Designing a nanobody against a DUF4326 protein

The target is a DUF4326 domain-containing protein from Pseudomonadota.

Target sequence: MDKPKRIQLSRAKGWRMPPNTVKVDRTTKWGNPFVPGKPAPFGPTKGAIVADKRHAFVLFRSLAPLDAKLVAAARAELAGRNLACWCGKPDPYEDACHAAVLLELANAEEVAVLKEAIGG

Starting nanobody: QVQLQESGGGLVQAGGSLRLSCAAAGRTFRIDEMGWFRQAPGKEREFVGTMLWIDGSAYYADSVKGRFIISRDNAKNTVYLQMNSLKPEDTAVYYCAAVVATEKRLFGSQYWGQGTQVTVSS

Predicted complex (target, then binder):
Amino acid sequence: MDKPKRIQLSRAKGWRMPPNTVKVDRTTKWGNPFVPGKPAPFGPTKGAIVADKRHAFVLFRSLAPLDAKLVAAARAELAGRNLACWCGKPDPYEDACHAAVLLELANAEEVAVLKEAIGG
Amino acid sequence: QVQLQESGGGLVQAGGSLRLSCAAAGRTFRIDEMGWFRQAPGKEREFVGTMLWIDGSAYYADSVKGRFIISRDNAKNTVYLQMNSLKPEDTAVYYCAAVVATEKRLFGSQYWGQGTQVTVSS
């Protein structure tokens, strides 16, 4: 059973990135583009200030499945791999982290969207 | 589980209007999208339009733009389809469709209503 998982990055001495793990924080192309305190860079709420980490997560969760380029890239590059970010330890009931969104997009058979929802 | 219930179909003359409704009901759930598809006899089901629940933005198939308007009532978990300037080629069974997450799942699953008949006579 090779279930990939979300890993919390650490600065602790002796901590090492596990094998088969990709960093998806804001230093990489995989970072959440919605940043607390900054204007939303795209989407229906473009220009509105992202209120907090929860708001950033909700925006990413809602919009990422609709971005065909992002989904294709995640499936091609992240499938089967652990994803590491600075977010807190994964909550077993809800991991409110953009890395959890990417993990699901990369590994799910399908993520449901209504056809033509984003106008192509 | 979530159930979708359409209403508002019927017979109308060309140039007329109808308004369809679809309500989502069930235990604790989050709507991500609600929208409409249609299927005319002998044809494949086709996309009509959808609304993103995060902010109410609506998107339409080209064949209905400017004639059909999607709206919602957030408090009632209900989406509407206002169909204006109806043509005989709009005759179809109209299906409500939704993407709904239950039990705190990260992404939703597709749910479908049973359909409501719209018939546009000349």
């Amino acid at each position: 059973m090779d279930k990939p998982k979300r890993i919390q990055l650490s600065r602790a001495k002796g901590w090492r990135m596990p094998p088969n793990t990709v960093k998806v924080d804001r230093t990489t192309k995989w970072g959440n583009p919605f940043v607390p305190g900054k204007p939303a860079p795209f989407g229906p709420t473009k220009g509105a200030i992202v209120a907090d980490k929860r708001h950033a997560f909700v925006l990413f969760r809602s919009l990422a499945p609709l971005d065909a380029k992002l989904v294709a890239a995640a499936r091609a590059e992240l499938a089967g791999r652990n994803l590491a970010c600075w977010c807190g330890k994964p909550d077993p009931y809800e991991d409110a982290c953009h890395a959890a969104v990417l993990l699901e997009l990369a590994n799910a058979e399908e993520v449901a969207v209504l056809k033509e929802a984003i106008g192509g | 589980q979530v159930q979708l219930q359409e209403s508002g179909g019927g017979l109308v003359q060309a140039g007329g209007s109808l308004r369809l409704s679809c309500a989502a009901a069930g235990r604790t759930f989050r709507i991500d999208e609600m929208g409409w598809f249609r299927q005319a006899p002998g044809k494949e089901r086709e996309f009509v339009g959808t609304m993103l629940w995060i902010d109410g933005s609506a998107y339409y198939a080209d064949s209905v733009k400017g004639r059909f308007i999607i709206s919602r009532d957030n408090a009632k978990n209900t989406v509407y389809l206002q169909m204006n300037s109806l043509k005989p080629e709009d005759t179809a069974v109209y299906y409500c469709a939704a993407v709904v997450a239950t039990e705190k799942r990260l992404f939703g699953s597709q749910y479908w209503g049973q359909g409501t008949q719209v018939t546009v006579s000349s």

All structures and outcomes here are computed from a model of the interface, not measured. Numbering runs sequentially along each chain, not by an antibody scheme.

The starting design sits against the target's helices and neighbouring loops. From CDR3, L106 and F107 lie against the target surface around R61, V101 and E104. CDR2 reaches target P44 and the helical stretch from V58 to L66. Binder E33, F37, T50, A97 and V99 surround target L114. Each variant is compared with the template, the best design so far, which at first is this one.

1. The edits are G to R at position 35, which grazes target L114, and Y to L at position 59, which has no stable contact. The pair is predicted to weaken binding. The nanobody changes pose, with R35 brushing target E116 and L59 resting on target P44 and L63. Arginine may not fit the original arrangement, though neither edit is isolated.

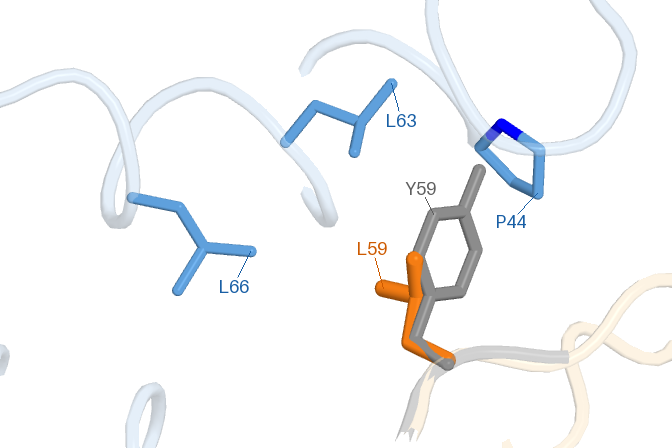
Y to L at 59 near target P44, L63 and L66, with the old binder overlaid on the new pose (old side chain gray, new orange, target blue). The close-ups each come from a single predicted structure, whose polar contacts are dashed; some don't hold up in repeat predictions, and the text doesn't count them.

2. In CDR2, L to H at position 52 replaces a side chain lying against target L66. The modelled interface deteriorates sharply, and no reliable pose emerges. A polar ring is probably a poor partner for the target's leucine.

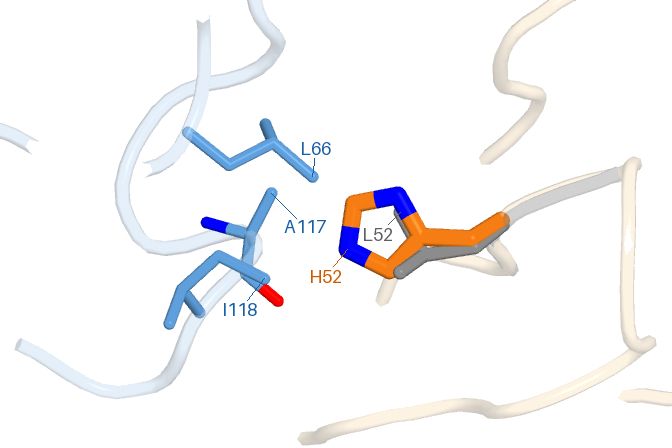
L to H at 52, overlaid on the template's pose, with target L66, A117 and I118.

3. The edit G to M at position 35 adds a flexible side chain where glycine skims target L114. It is predicted to be strongly deleterious. The model cannot place the binder with confidence, which suggests little room beside L114.

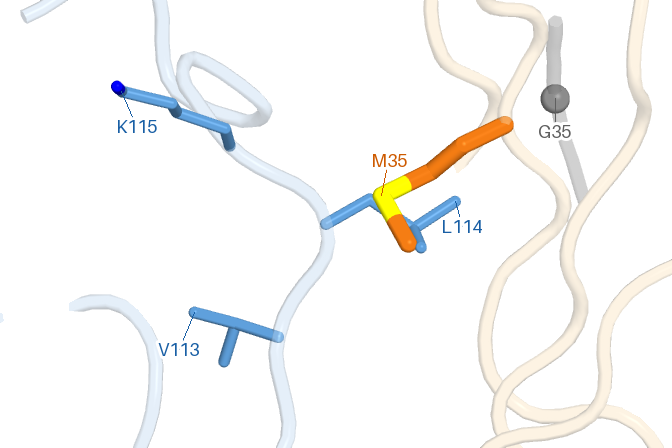
G to M at 35, overlaid on the template's pose, with target V113, L114 and K115.

4. This variant combines D to V at position 55, which touches target P44, with A to M at position 97, which touches target L114. Binding is predicted to weaken greatly, and the pose becomes uncertain. Methionine may crowd L114, but the valine could also be responsible.

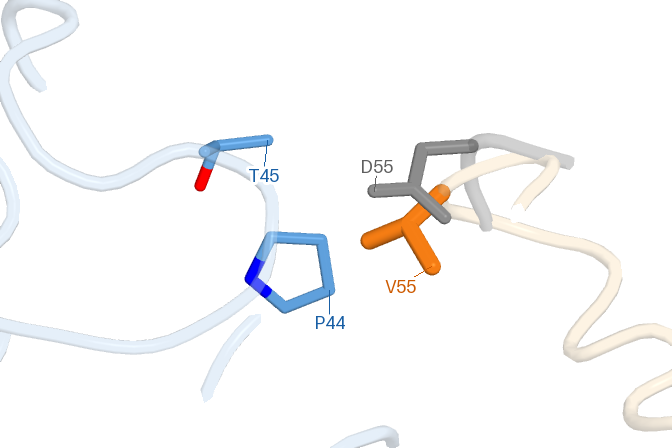
D to V at 55, overlaid on the template's pose, with target P44 and T45.

5. The edits are D to N at position 55, beside target P44, and Y to E at position 59, which has no lasting contact. The modelled interface improves, and both edits enter the template. N55 hydrogen-bonds to the backbone of target P44 and touches T45, while E59 forms a salt bridge with target K115. Binder L52 gains target P44 and binder W112 gains target A117, though V99 and Q110 lose their hold on target V113. Either new polar interaction could explain the gain.

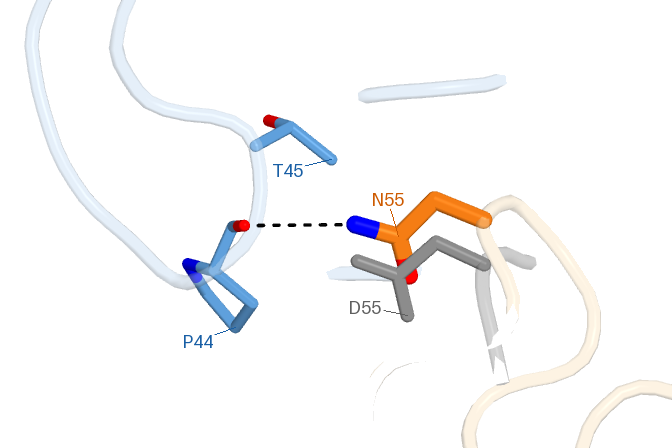
D to N at 55, with target P44 and T45.

6. At the base of CDR3, A to F at position 98 enlarges a residue that only brushes target L114. The edit is predicted to be highly deleterious, leaving no trustworthy pose. The ring may disrupt the packing that supports the loop.

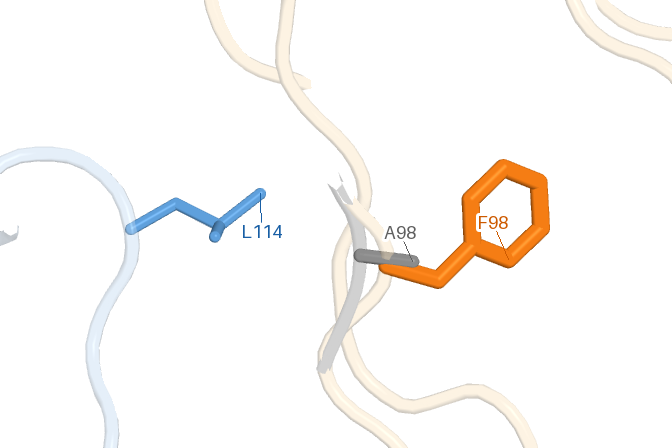
A to F at 98, overlaid on the template's pose, with target L114.

7. The edit A to G at position 101 trims a CDR3 residue with no steady hold on the target. Predicted binding weakens markedly. Glycine makes no stable contact either, and binder L52 loses target P44. The contacts hardly explain so large an effect; a floppier loop is one possibility.

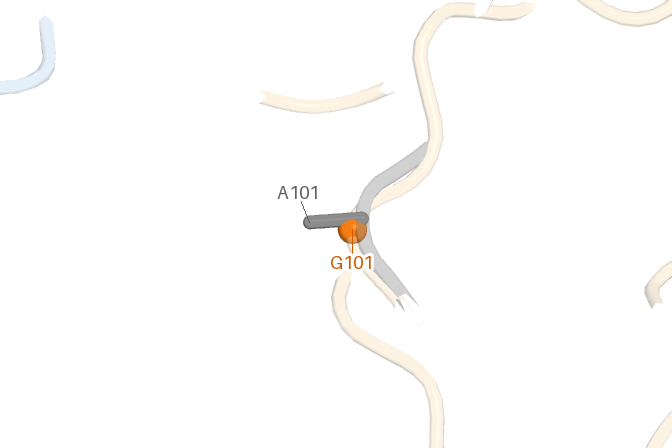
A to G at 101, with no target residue close enough to draw.

8. Next comes N to F at position 55, where asparagine bonds to the backbone of target P44 and touches T45. This is predicted to strengthen binding, and F55 joins E59 in the template. The ring spreads across target P44, T45, L59, S62 and L63, while binder L52 releases P44 and I54 releases S62. Covering this largely nonpolar patch apparently outweighs the lost hydrogen bond.

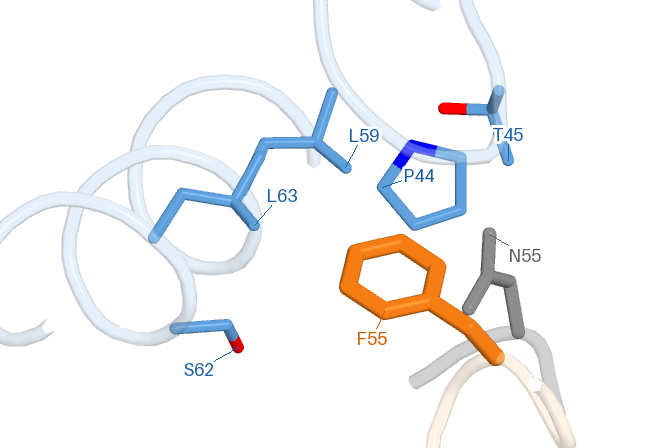
N to F at 55, with target P44, T45, L59, S62 and L63.

9. The edits are V to I at position 99, against target A112 and L114, and K to R at position 104, against target Y93. Together they are predicted to be neutral, so the template stays. I99 adds target V113, while R104 only skims target Y93 and E94. Both swaps preserve the side chain's character, which may be why so little changes.

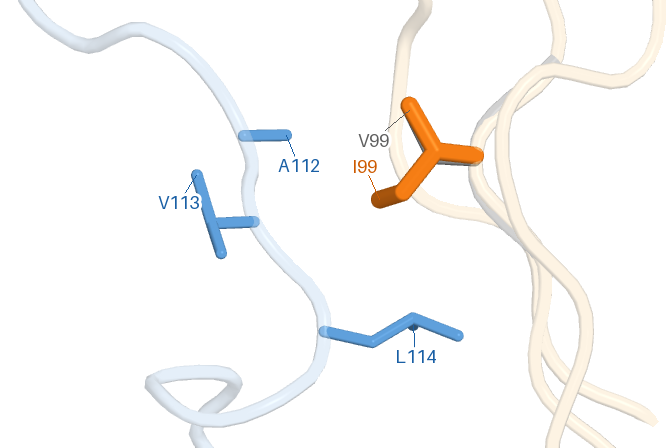
V to I at 99, with target A112, V113 and L114.

10. The edit F to W at position 107 enlarges a ring nestled among target R61, P65, V101, E104, L105 and V111. The modelled interface deteriorates severely. Tryptophan keeps the nonpolar partners but loses R61 and E104, suggesting that the larger ring cannot sit in the same way.

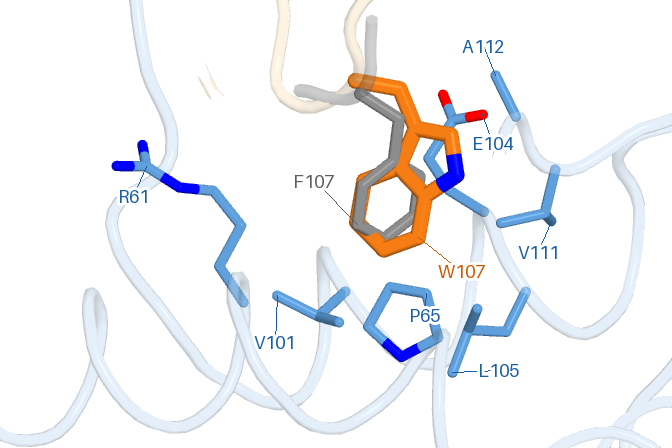
F to W at 107, with target R61, P65, V101, E104, L105, V111 and A112.

11. Here K to R at position 104, which rests on target Y93, is tested alone. Predicted binding is essentially unchanged, and lysine is kept. Arginine also lies against Y93, so either long, positive side chain seems to serve.

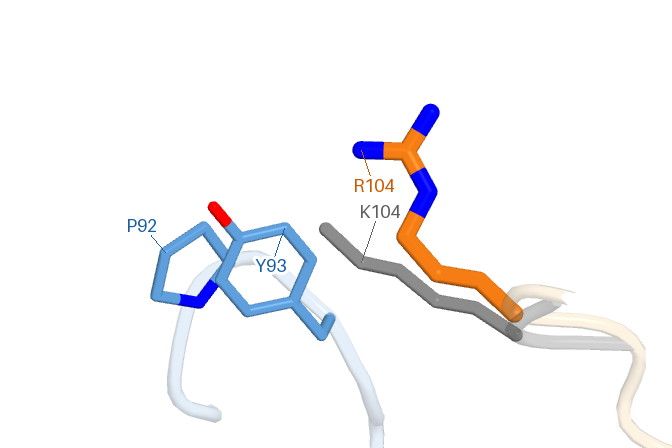
K to R at 104, with target P92 and Y93.

12. Also tested alone is V to I at position 99, next to target A112 and L114. It is predicted to be neutral and is not carried forward. Isoleucine adds target V113 and binder Q110 reaches target A117, but binder K104 leaves target Y93. These small changes may offset each other.

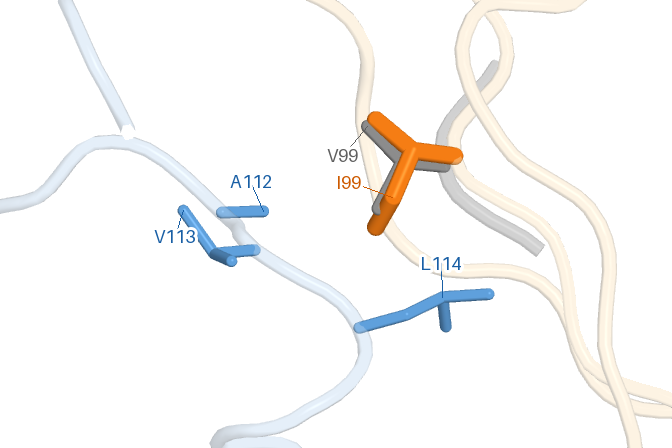
V to I at 99, with target A112, V113 and L114.

13. The edit G to W at position 35 puts a large ring where glycine grazes target L114. Binding is predicted to weaken drastically, with no dependable pose. Arginine, methionine and tryptophan differ in chemistry but all add bulk, so lack of space is the likely common cause.

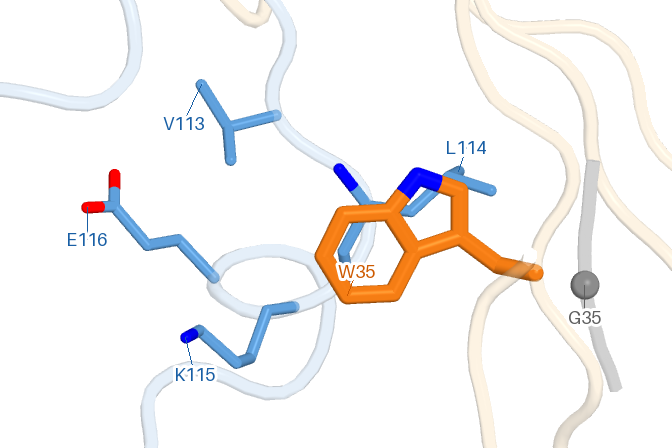
G to W at 35, overlaid on the template's pose, with target V113, L114, K115 and E116.

14. In CDR1, R to K at position 30 alters a residue lying against target R61 despite their like charges. The edit is predicted to be very deleterious. Lysine finds no stable partner, and binder F107 loses target V111. Arginine's flat guanidinium group may stack on R61 in a way that lysine cannot.

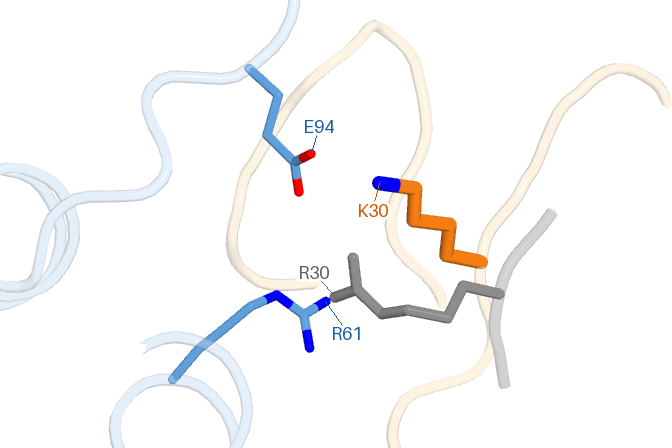
R to K at 30, with target R61 and E94.

15. The edit F to I at position 55 replaces the ring covering target P44, T45, L59, S62 and L63. The modelled interface deteriorates. Isoleucine keeps these partners except T45, and binder I54 picks up target V58. The broader ring probably covers the patch more fully.

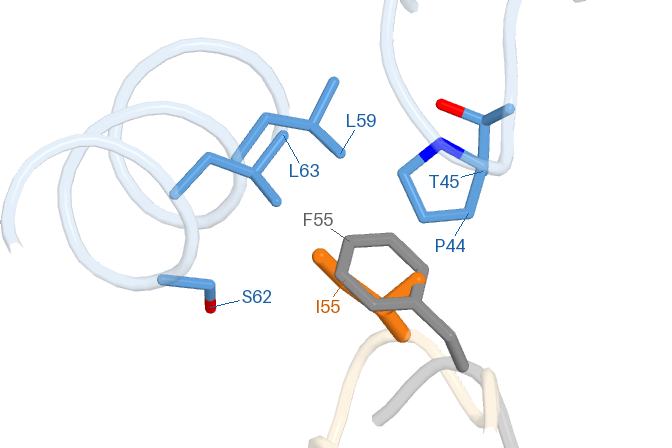
F to I at 55, with target P44, T45, L59, S62 and L63.

16. With S to T at position 109, a residue just touching target A112 gains a methyl group. The modelled interface holds steady, and serine stays. Threonine touches A112 just as lightly, so the methyl seems to add little.

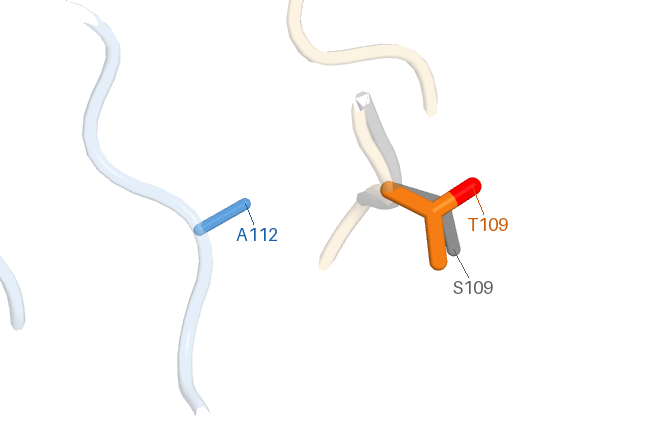
S to T at 109, with target A112.

17. One edit is E to Y at position 33, which touches target L114 and hydrogen-bonds to its backbone. The other is F to K at position 107, in the site around target P65, V101 and L105. The pair is predicted to weaken binding greatly, and the model settles on no convincing pose. Losing the backbone bond or putting a charge among nonpolar residues could each be the cause.

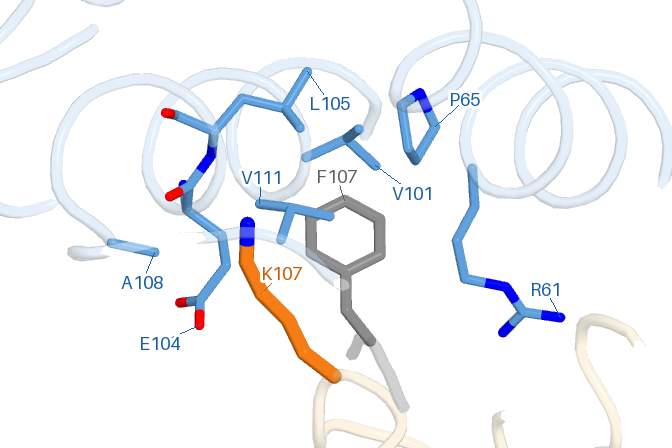
F to K at 107, overlaid on the template's pose, with target R61, P65, V101, E104, L105, A108 and V111.

18. The edit A to I at position 98 adds a branched side chain where alanine skims target L114. It is predicted to be strongly deleterious. Isoleucine still only brushes L114, while binder Q110 gains L114 and binder K104 loses target Y93. As with phenylalanine here, the bulk may disturb CDR3, though the contacts alone do not explain the drop.

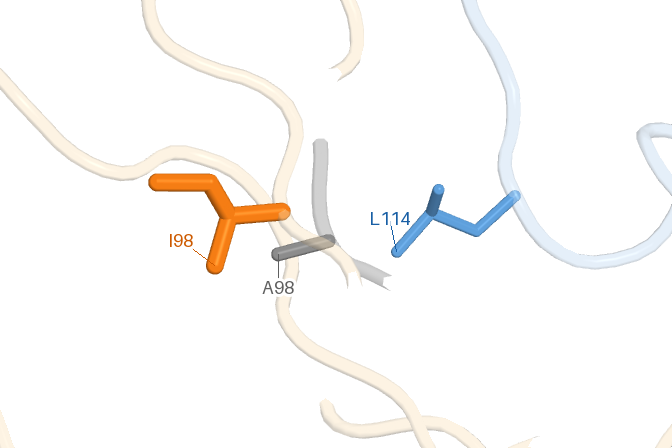
A to I at 98, with target L114.

The best design is variant 8, which differs from the start by D to F at position 55 and Y to E at position 59. It is predicted to bind far better than the starting design, and its modelled interface is moderately confident.

Final nanobody: QVQLQESGGGLVQAGGSLRLSCAAAGRTFRIDEMGWFRQAPGKEREFVGTMLWIFGSAEYADSVKGRFIISRDNAKNTVYLQMNSLKPEDTAVYYCAAVVATEKRLFGSQYWGQGTQVTVSS

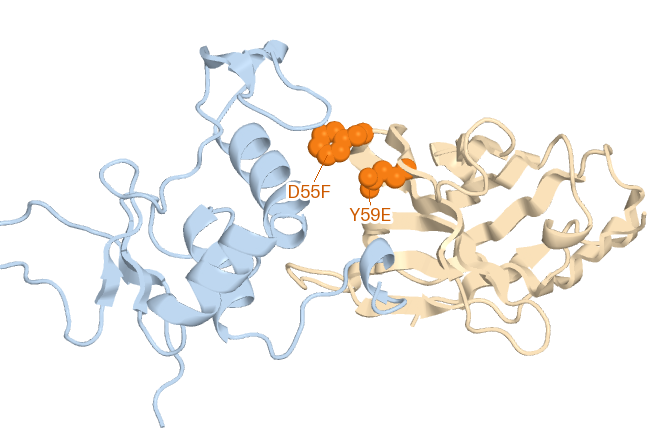
The final complex, with the target pale blue, the binder pale orange and the side chains that differ from the start as orange spheres.

For this target, the predictions favor nonpolar side chains of well-matched size. Phenylalanine suits binder position 55, over target P44, L59 and L63, and position 107, against target P65, V101 and L105. Binder L106 packs alongside F107, and L52 meets target L66. The favored design also pairs binder R30 with target R61, E33 with the backbone of target L114, and E59 with target K115, although the last two pairings are never tested alone.

Conservative swaps at binder positions 99, 104 and 109 make little predicted difference. The predictions argue against bulk at 35 and 98, and possibly 97, all near target L114. They also disfavor histidine at 52, glycine at 101, lysine at 30 and tryptophan at 107.